# A nanobody against D-alanine--poly(phosphoribitol) ligase subunit 2

The starting design is a 121-residue nanobody (VHH) that sits against a mostly helical face of its bacterial target, D-alanine--poly(phosphoribitol) ligase subunit 2.

Target sequence: MTTIHNQIRQYVDDNFLLGARDLQYGNSDSLLDLHILDSTGVLELILFLEQTWGIQVADTEMLPENLDSVDAIAAYVQRKQAIKTAA

Starting nanobody: QVQLQESGGGLVQPGGSLRLSCAASGFTGINGAMSWVRQAPGEGREWVSSIEIRSGTPYYADSVKGRFTIARDNVKNTLYLLMDSLKSDDTAVYYCARVDIGPSRFLSLYWGQGTQVTVSS

The two are predicted to dock like this:
Amino acid sequence: MTTIHNQIRQYVDDNFLLGARDLQYGNSDSLLDLHILDSTGVLELILFLEQTWGIQVADTEMLPENLDSVDAIAAYVQRKQAIKTAA
Amino acid sequence: QVQLQESGGGLVQPGGSLRLSCAASGFTGINGAMSWVRQAPGEGREWVSSIEIRSGTPYYADSVKGRFTIARDNVKNTLYLLMDSLKSDDTAVYYCARVDIGPSRFLSLYWGQGTQVTVSS
């Protein structure tokens, strides 16, 4: 829907799906449940978010509500960008 | 109480080798990964390598493939990064990190304090 959603989906497709690009998943689907995101992928995702949008992901923000779907990640990035700009 | 502590950094000439260690304590989870991440001055953090805790399957960034080896000693609870053929671009603070995936997809990320690696002619 947003540019952030598109960027996140592109990253997931390119880095976690790795040629299984015909796999269909929705923006609200759990990436962990679909096995698209795993333990090694979590850190890569965080560094992608930090590098792409200049945000910092705190330990206390490592929640499925923030990181376990495209919708969650996009909303999280938007909230963090607002904080970064205000700082 | 969980802790990650890195050691083994230092000054080395290009083409040299180093072994980094990361002592892990207090961790009880088995569903996760341990990783090395580096940060050069004025730059963002760059993922280097990961190893799955259960399977031992290693992963490497393209920039270090063939030169770095990640390994884990389950008895000592210690993560290693064996760095060969070091280049000036490898100069950074190297951090040990651990991701645990708990019940209900609860995610935990832990960091060490870092160890400096300097590759200089």

Residues are numbered sequentially along each chain, not by an antibody scheme. All structures and binding effects here are computed rather than measured, so they may be mistaken.

The nanobody's framework residues V37, W47 and W111 lie along the target helix carrying L43, E44 and L47, and its R45 forms a salt bridge with target E50. CDR1 and CDR2 meet target S39 and T40, with binder E52 close to the similarly charged target D38. In CDR3, V99, I101, L107 and L109 together cover target S39, V42, L43, M62 and L67, while R105 reaches the target's acidic D33 and D68.

Each trial makes one mutation in the current lead, the best-ranked design so far, and is compared with it.

## CDR3 and the hydrophobic patch

In trial 1, the model suggests that L107M leaves affinity for the target higher than before. Methionine keeps leucine's contacts with target V42, M62 and L67, reaches L63 as well, and gains a backbone-to-backbone hydrogen bond with M62. Its flexible, unbranched chain may let CDR3 settle more closely. Elsewhere, binder I101 picks up target D38, and binder R105 loses its packing against target D33 but keeps the salt bridge. L107M is carried forward.

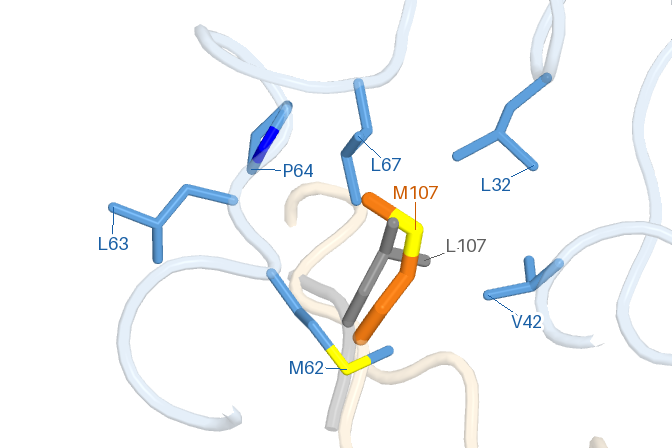
L107M with the old side chain in gray, the new one in orange, and target V42, M62, L63 and L67 among the residues in blue. Only one of the repeated predictions is pictured each time, with dashes for its possible hydrogen bonds; the description keeps to bonds found in a majority of the models.

V99M, in trial 2, is expected to weaken binding. Like valine, methionine touches target S39 and V42, and it extends to M62. However, binder G32 loses its backbone hydrogen bond to target S39, and binder V37 and F106 come away from target L43 and L63, respectively. The longer chain probably displaces its surroundings, and the current lead keeps valine.

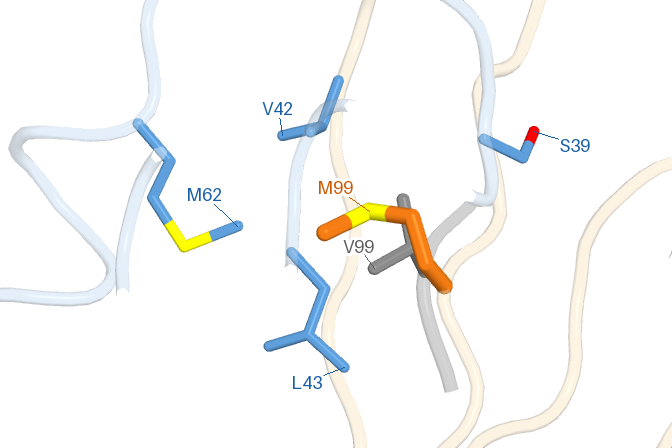
V99M beside target S39, V42, L43 and M62.

Trial 3, V99Q, greatly weakens predicted binding. The variant cannot be placed on the target with confidence, so there are no new contacts to compare. A plausible reading is that glutamine is both too long and too polar for the spot valine fills against target S39 and V42. The mutation is dropped.

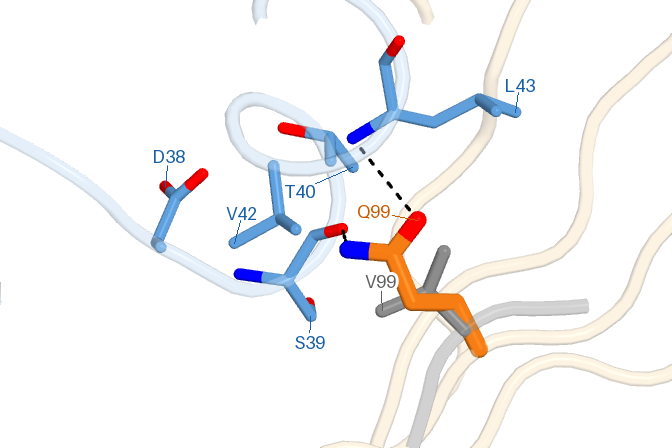
V99Q with target D38, S39, T40, V42 and L43.

## CDR3 and the acidic edge

For trial 4, the model suggests that R105K raises affinity. Lysine preserves arginine's salt bridges to target D33 and D68, still lies against L32 and P64, and adds a hydrogen bond to target S30. Its compact charged tip may fit among these polar groups better than arginine's broad, flat one. R105K joins L107M in the current lead.

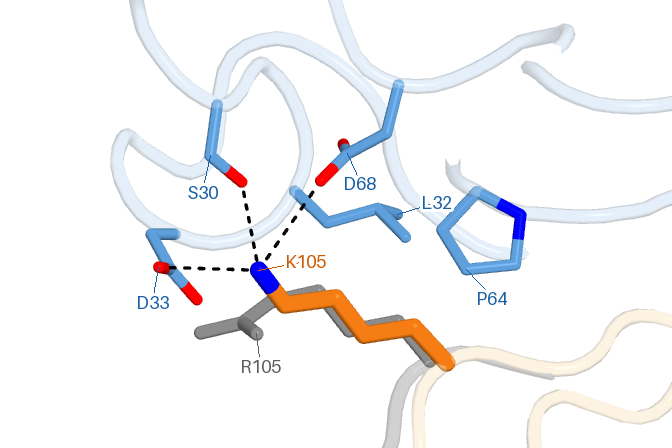
R105K among target S30, L32, D33, P64 and D68.

K105L, in trial 5, is expected to weaken binding sharply. Leucine retains the nonpolar contacts with target L32 and P64 but cannot form the hydrogen bond to S30 or the salt bridges to D33 and D68. Hydrophobic contact alone appears to be a poor substitute beside these carboxylates, and lysine stays.

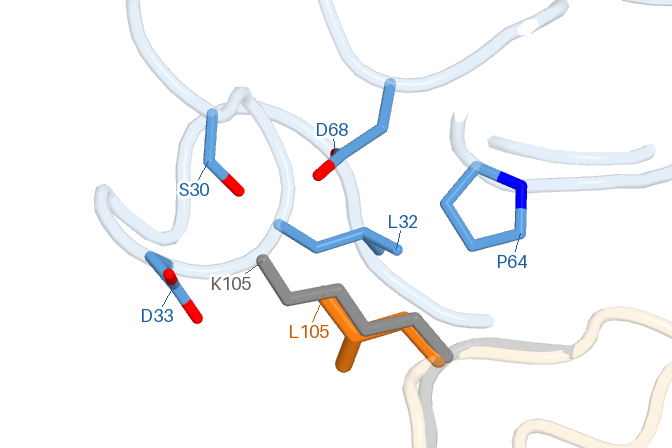
K105L with target S30, L32, D33, P64 and D68.

Trial 6, K105F, lowers predicted affinity. The ring rests against target L32, D33 and P64, but lysine's polar interactions are gone, and binder R45 no longer leans on target L47. The ring's wider surface may explain why the penalty is smaller than with leucine, although it offers the acids no hydrogen bond donor. It is not kept.

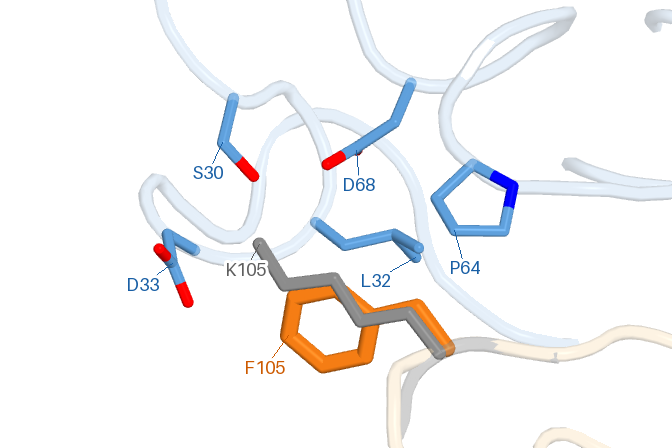
K105F near target S30, L32, D33, P64 and D68.

## CDR2 and the CDR3 residues facing the target's loops

In trial 7, the model suggests that Y59P leaves affinity lower than before. The CDR2 tyrosine lies against target T40, whereas proline makes no lasting contact, and the hydrogen bond from binder G32 to target S39 also disappears. Proline restricts the backbone and lacks an amide hydrogen, so the cost may come from distorting the binder locally. The current lead keeps tyrosine.

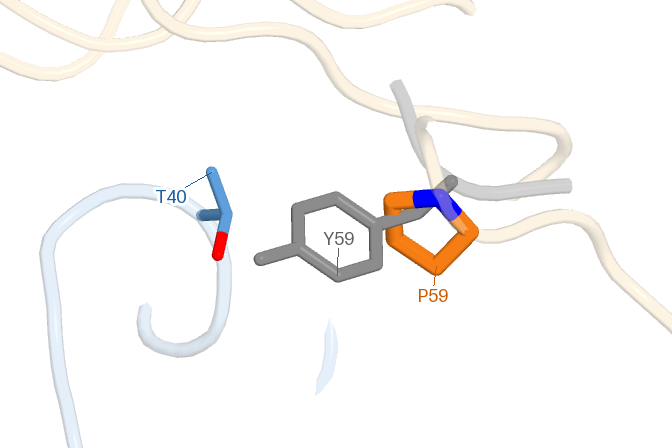
Y59P beside target T40.

L109G, in trial 8, is expected to weaken binding severely. Leucine spans target L43 and M62, while glycine only grazes target D59 and M62. The backbone hydrogen bonds from binder G32 to target S39 and from binder M107 to target M62 are also lost. Removing the side chain probably leaves a gap over the hydrophobic patch and loosens CDR3. Leucine is retained.

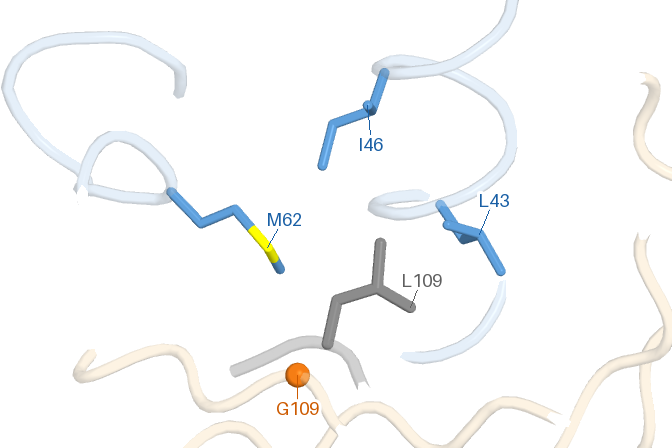
L109G with target L43, I46 and M62.

Trial 9, K105Y, has little effect on predicted binding. Tyrosine touches target L32, D33 and P64, as phenylalanine does, but also forms a hydrogen bond to D33. Since the rings differ only by a hydroxyl, this suggests that a neutral donor with a broad packing surface can make up for lysine's lost interactions. With no clear gain, lysine stays.

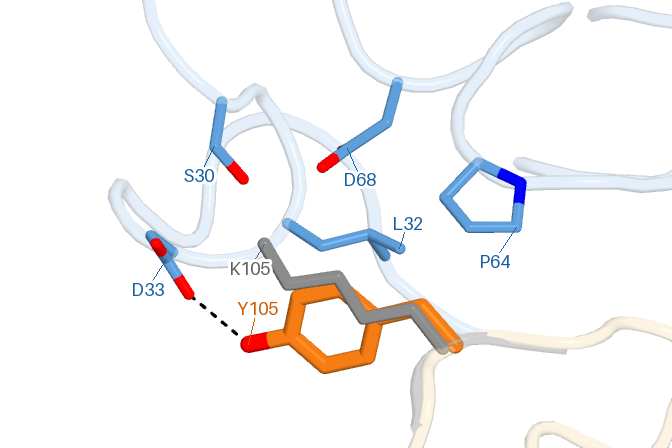
K105Y among target S30, L32, D33, P64 and D68.

For trial 10, the model suggests that F106A leaves affinity about where it was. Phenylalanine rests on target L63, while alanine only brushes target M62 and P64. The ring evidently contributes little, a reminder that a visible contact need not be an important one. The current lead is unchanged.

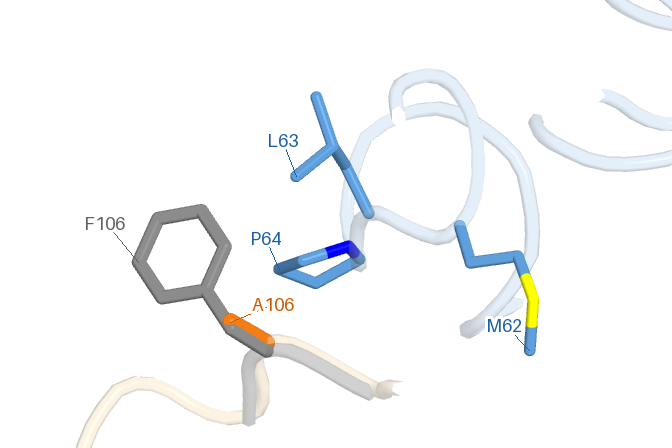
F106A beside target M62, L63 and P64.

F106R, in trial 11, is expected to improve binding. Arginine lies against target L63 just as phenylalanine does, and binder V99 gains contact with target L43. These contacts do not fully explain the result. A positive charge may suit this acidic target, although no new salt bridge appears. F106R is carried forward with L107M and R105K.

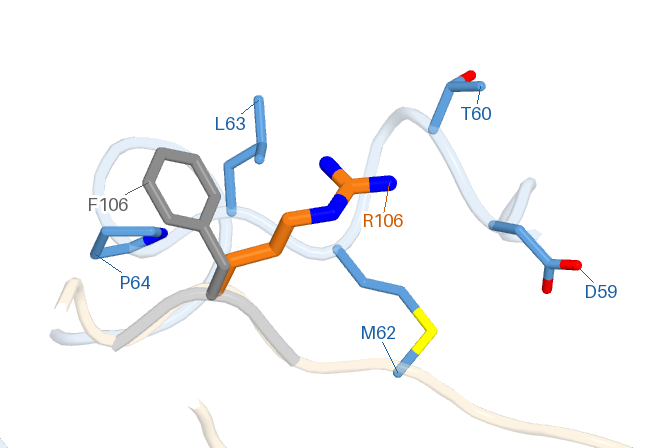
F106R with target D59, T60, M62, L63 and P64.

Trial 12, L109W, greatly reduces predicted affinity. Tryptophan keeps target L43 and M62 and adds target I46 and D59. Yet binder R106 comes off target L63, and binder G32 and M107 lose their backbone hydrogen bonds to target S39 and M62. The bulky ring probably props the surfaces apart. Taken with glycine, this points to a site that suits a medium-sized hydrophobic side chain, and leucine remains.

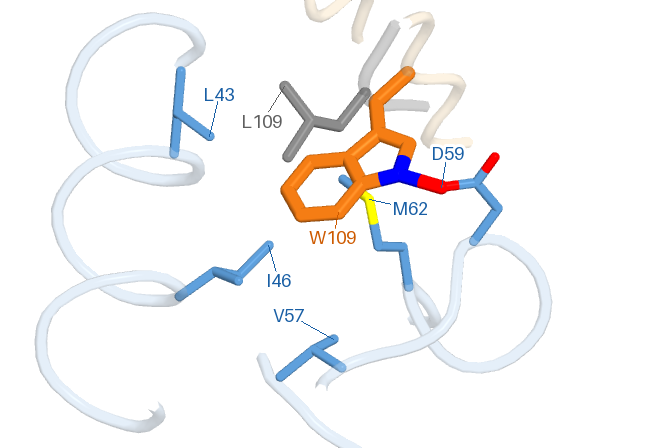
L109W against target L43, I46, V57, D59 and M62.

## The CDRs around the target's central helix

In trial 13, the model suggests that I101K lowers affinity. This CDR3 isoleucine fits against target D38, S39 and V42, whereas lysine merely skims S39 and forms no salt bridge with D38. Binder M107 trades target L63 for L32, binder V99 leaves target L43, and binder G32 loses its hydrogen bond. Close nonpolar packing seems more useful here than a charge near an acid, and isoleucine stays.

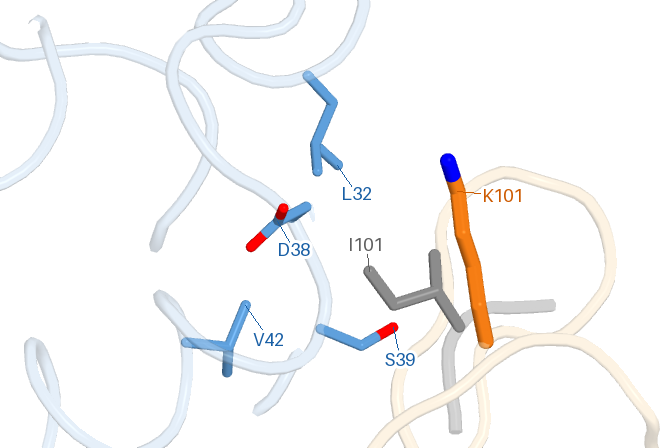
I101K near target L32, D38, S39 and V42.

A33V, in trial 14, is expected to weaken binding by a wide margin. Valine touches target S39 and T40 just as the CDR1 alanine does, but the contacts around it suffer. Binder G32 loses its hydrogen bond, and binder S50 and V99 separate from target T40 and L43, respectively. The space appears too tight even for a small branched side chain. The mutation is dropped.

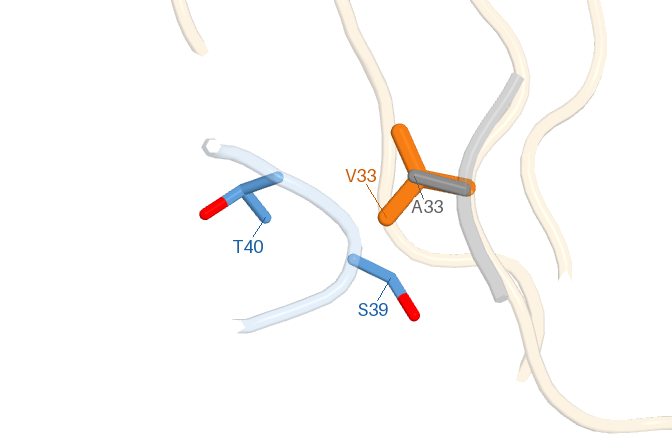
A33V against target S39 and T40.

Trial 15, S104T, makes essentially no difference to predicted binding. Serine and threonine each make only glancing contact with target P64. This CDR3 position seems to lie at the fringe of the interface, where an extra methyl group has little to engage or obstruct. The current lead keeps serine.

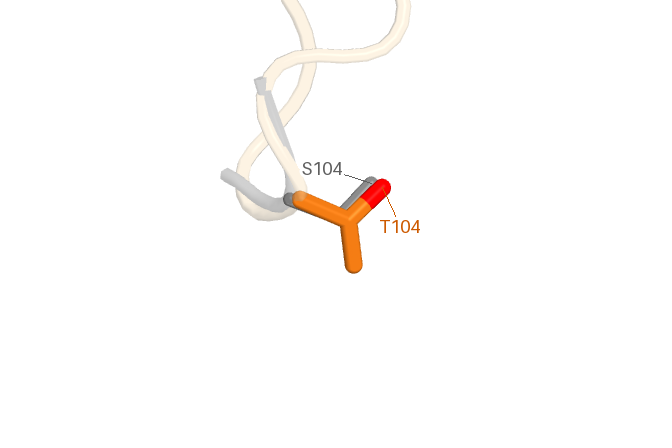
S104T, with no target residue close enough to be drawn.

For trial 16, the model suggests that G32T leaves affinity roughly unchanged. Glycine's backbone hydrogen bond to target S39 gives way to a faint contact, and binder V99 loses target L43. Neither interaction therefore looks essential. The loss of this hydrogen bond in other trials may signal a shifted fit more than it causes their outcomes. Glycine is retained.

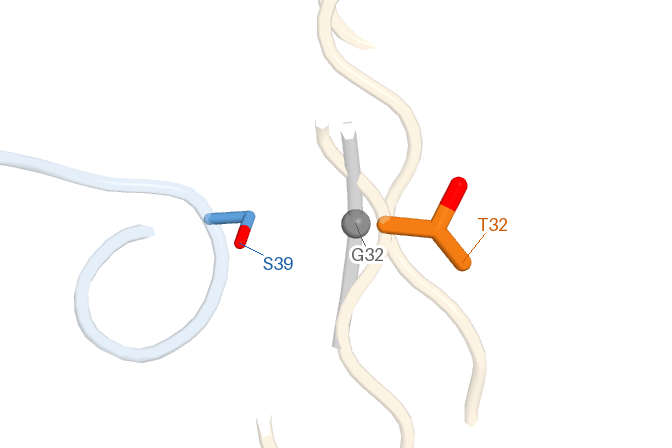
G32T beside target S39.

M107Y, in trial 17, is expected to weaken binding. Tyrosine keeps target V42, M62 and L67, along with the backbone hydrogen bond to M62, but touches target L32 in place of L63. Binder V99 also loses target L43. A rigid ring with a polar tip probably follows this hydrophobic surface less well than methionine, which stays in the current lead.

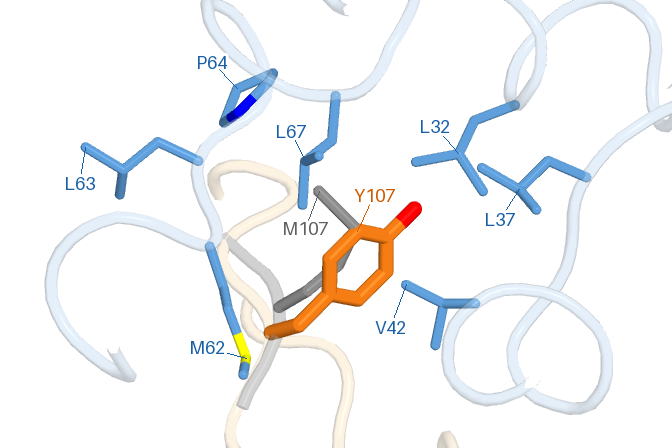
M107Y among target residues including L32, V42, M62, L63 and L67.

Trial 18, A33Y, sharply weakens predicted binding. Tyrosine touches target D38 and T40 and forms a hydrogen bond to D38, but gives up alanine's contact with S39. Binder S50 exchanges its packing against target T40 for a hydrogen bond, binder G32 loses its bond to target S39, and binder V37 leaves target L43. As with valine, crowding is the likely cause, and the new hydrogen bonds do not appear to offset it. Alanine remains.

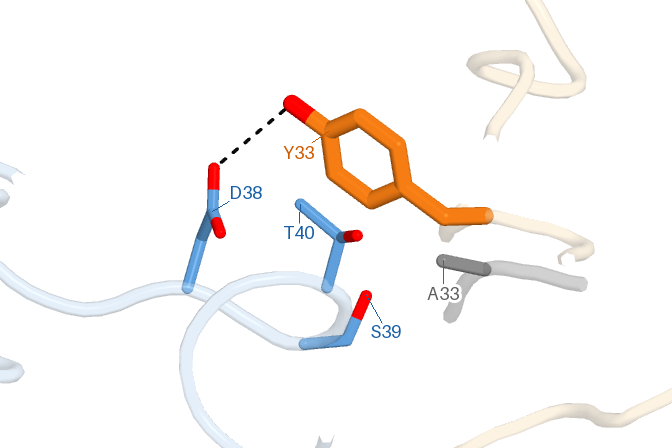
A33Y with target D38, S39 and T40.

In trial 19, the model suggests that Y59E leaves affinity much as it was. Glutamate gives up tyrosine's contact with target T40 and sits near the negative charge of target E44, so the contacts do not explain why it is tolerated. The result does support the idea that proline's penalty here comes from the backbone. Y59E is not carried forward.

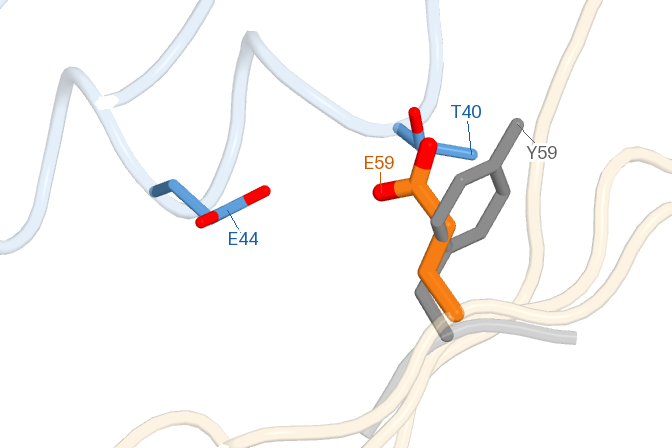
Y59E near target T40 and E44.

## The whole interface

The best design overall is R105K/F106R/L107M, with all its mutations side by side in CDR3. It is predicted to bind far better than the starting design, and confidence in its modelled interface is moderate.

Final nanobody: QVQLQESGGGLVQPGGSLRLSCAASGFTGINGAMSWVRQAPGEGREWVSSIEIRSGTPYYADSVKGRFTIARDNVKNTLYLLMDSLKSDDTAVYYCARVDIGPSKRMSLYWGQGTQVTVSS

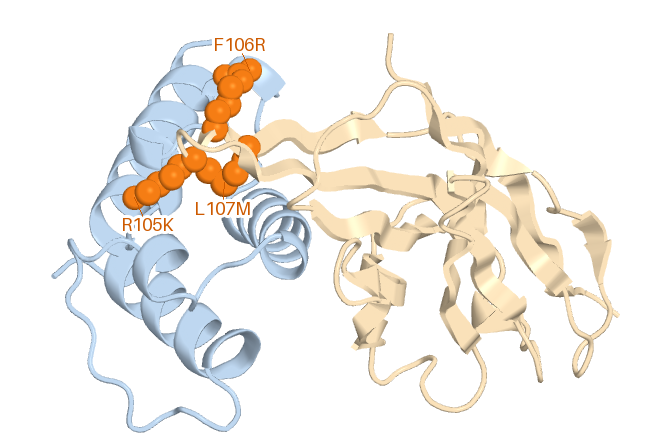
The whole final complex, with the target in pale blue, the binder in pale orange and the side chains of R105K/F106R/L107M as orange spheres.

The predictions favor a binder that covers target V42, L43, M62 and L67 with closely sized nonpolar side chains. Among those tried, that means compact valine at binder position 99, flexible methionine at 107 and leucine at 109, with isoleucine at 101 beside target D38 and S39. Binder position 33 is best kept as small as alanine against target S39 and T40. The framework contacts along the target helix persist in the final design, but no trial mutates those residues.

At the target's acidic edge, the predictions favor a side chain at binder position 105 that both lies against target L32 and P64 and offers a polar partner to target D33. Lysine does this, and tyrosine fares about as well. Arginine is preferred at binder position 106, for less certain reasons, while binder positions 32 and 104 tolerate threonine and 59 tolerates glutamate.

The binder changes that the predictions advise against are added bulk at 33, longer or polar side chains at 99, lysine at 101, purely hydrophobic residues at 105, tyrosine at 107, either extreme of size at 109, and proline at 59. On this target, a larger side chain that gains contacts while displacing its neighbors is generally expected to weaken binding.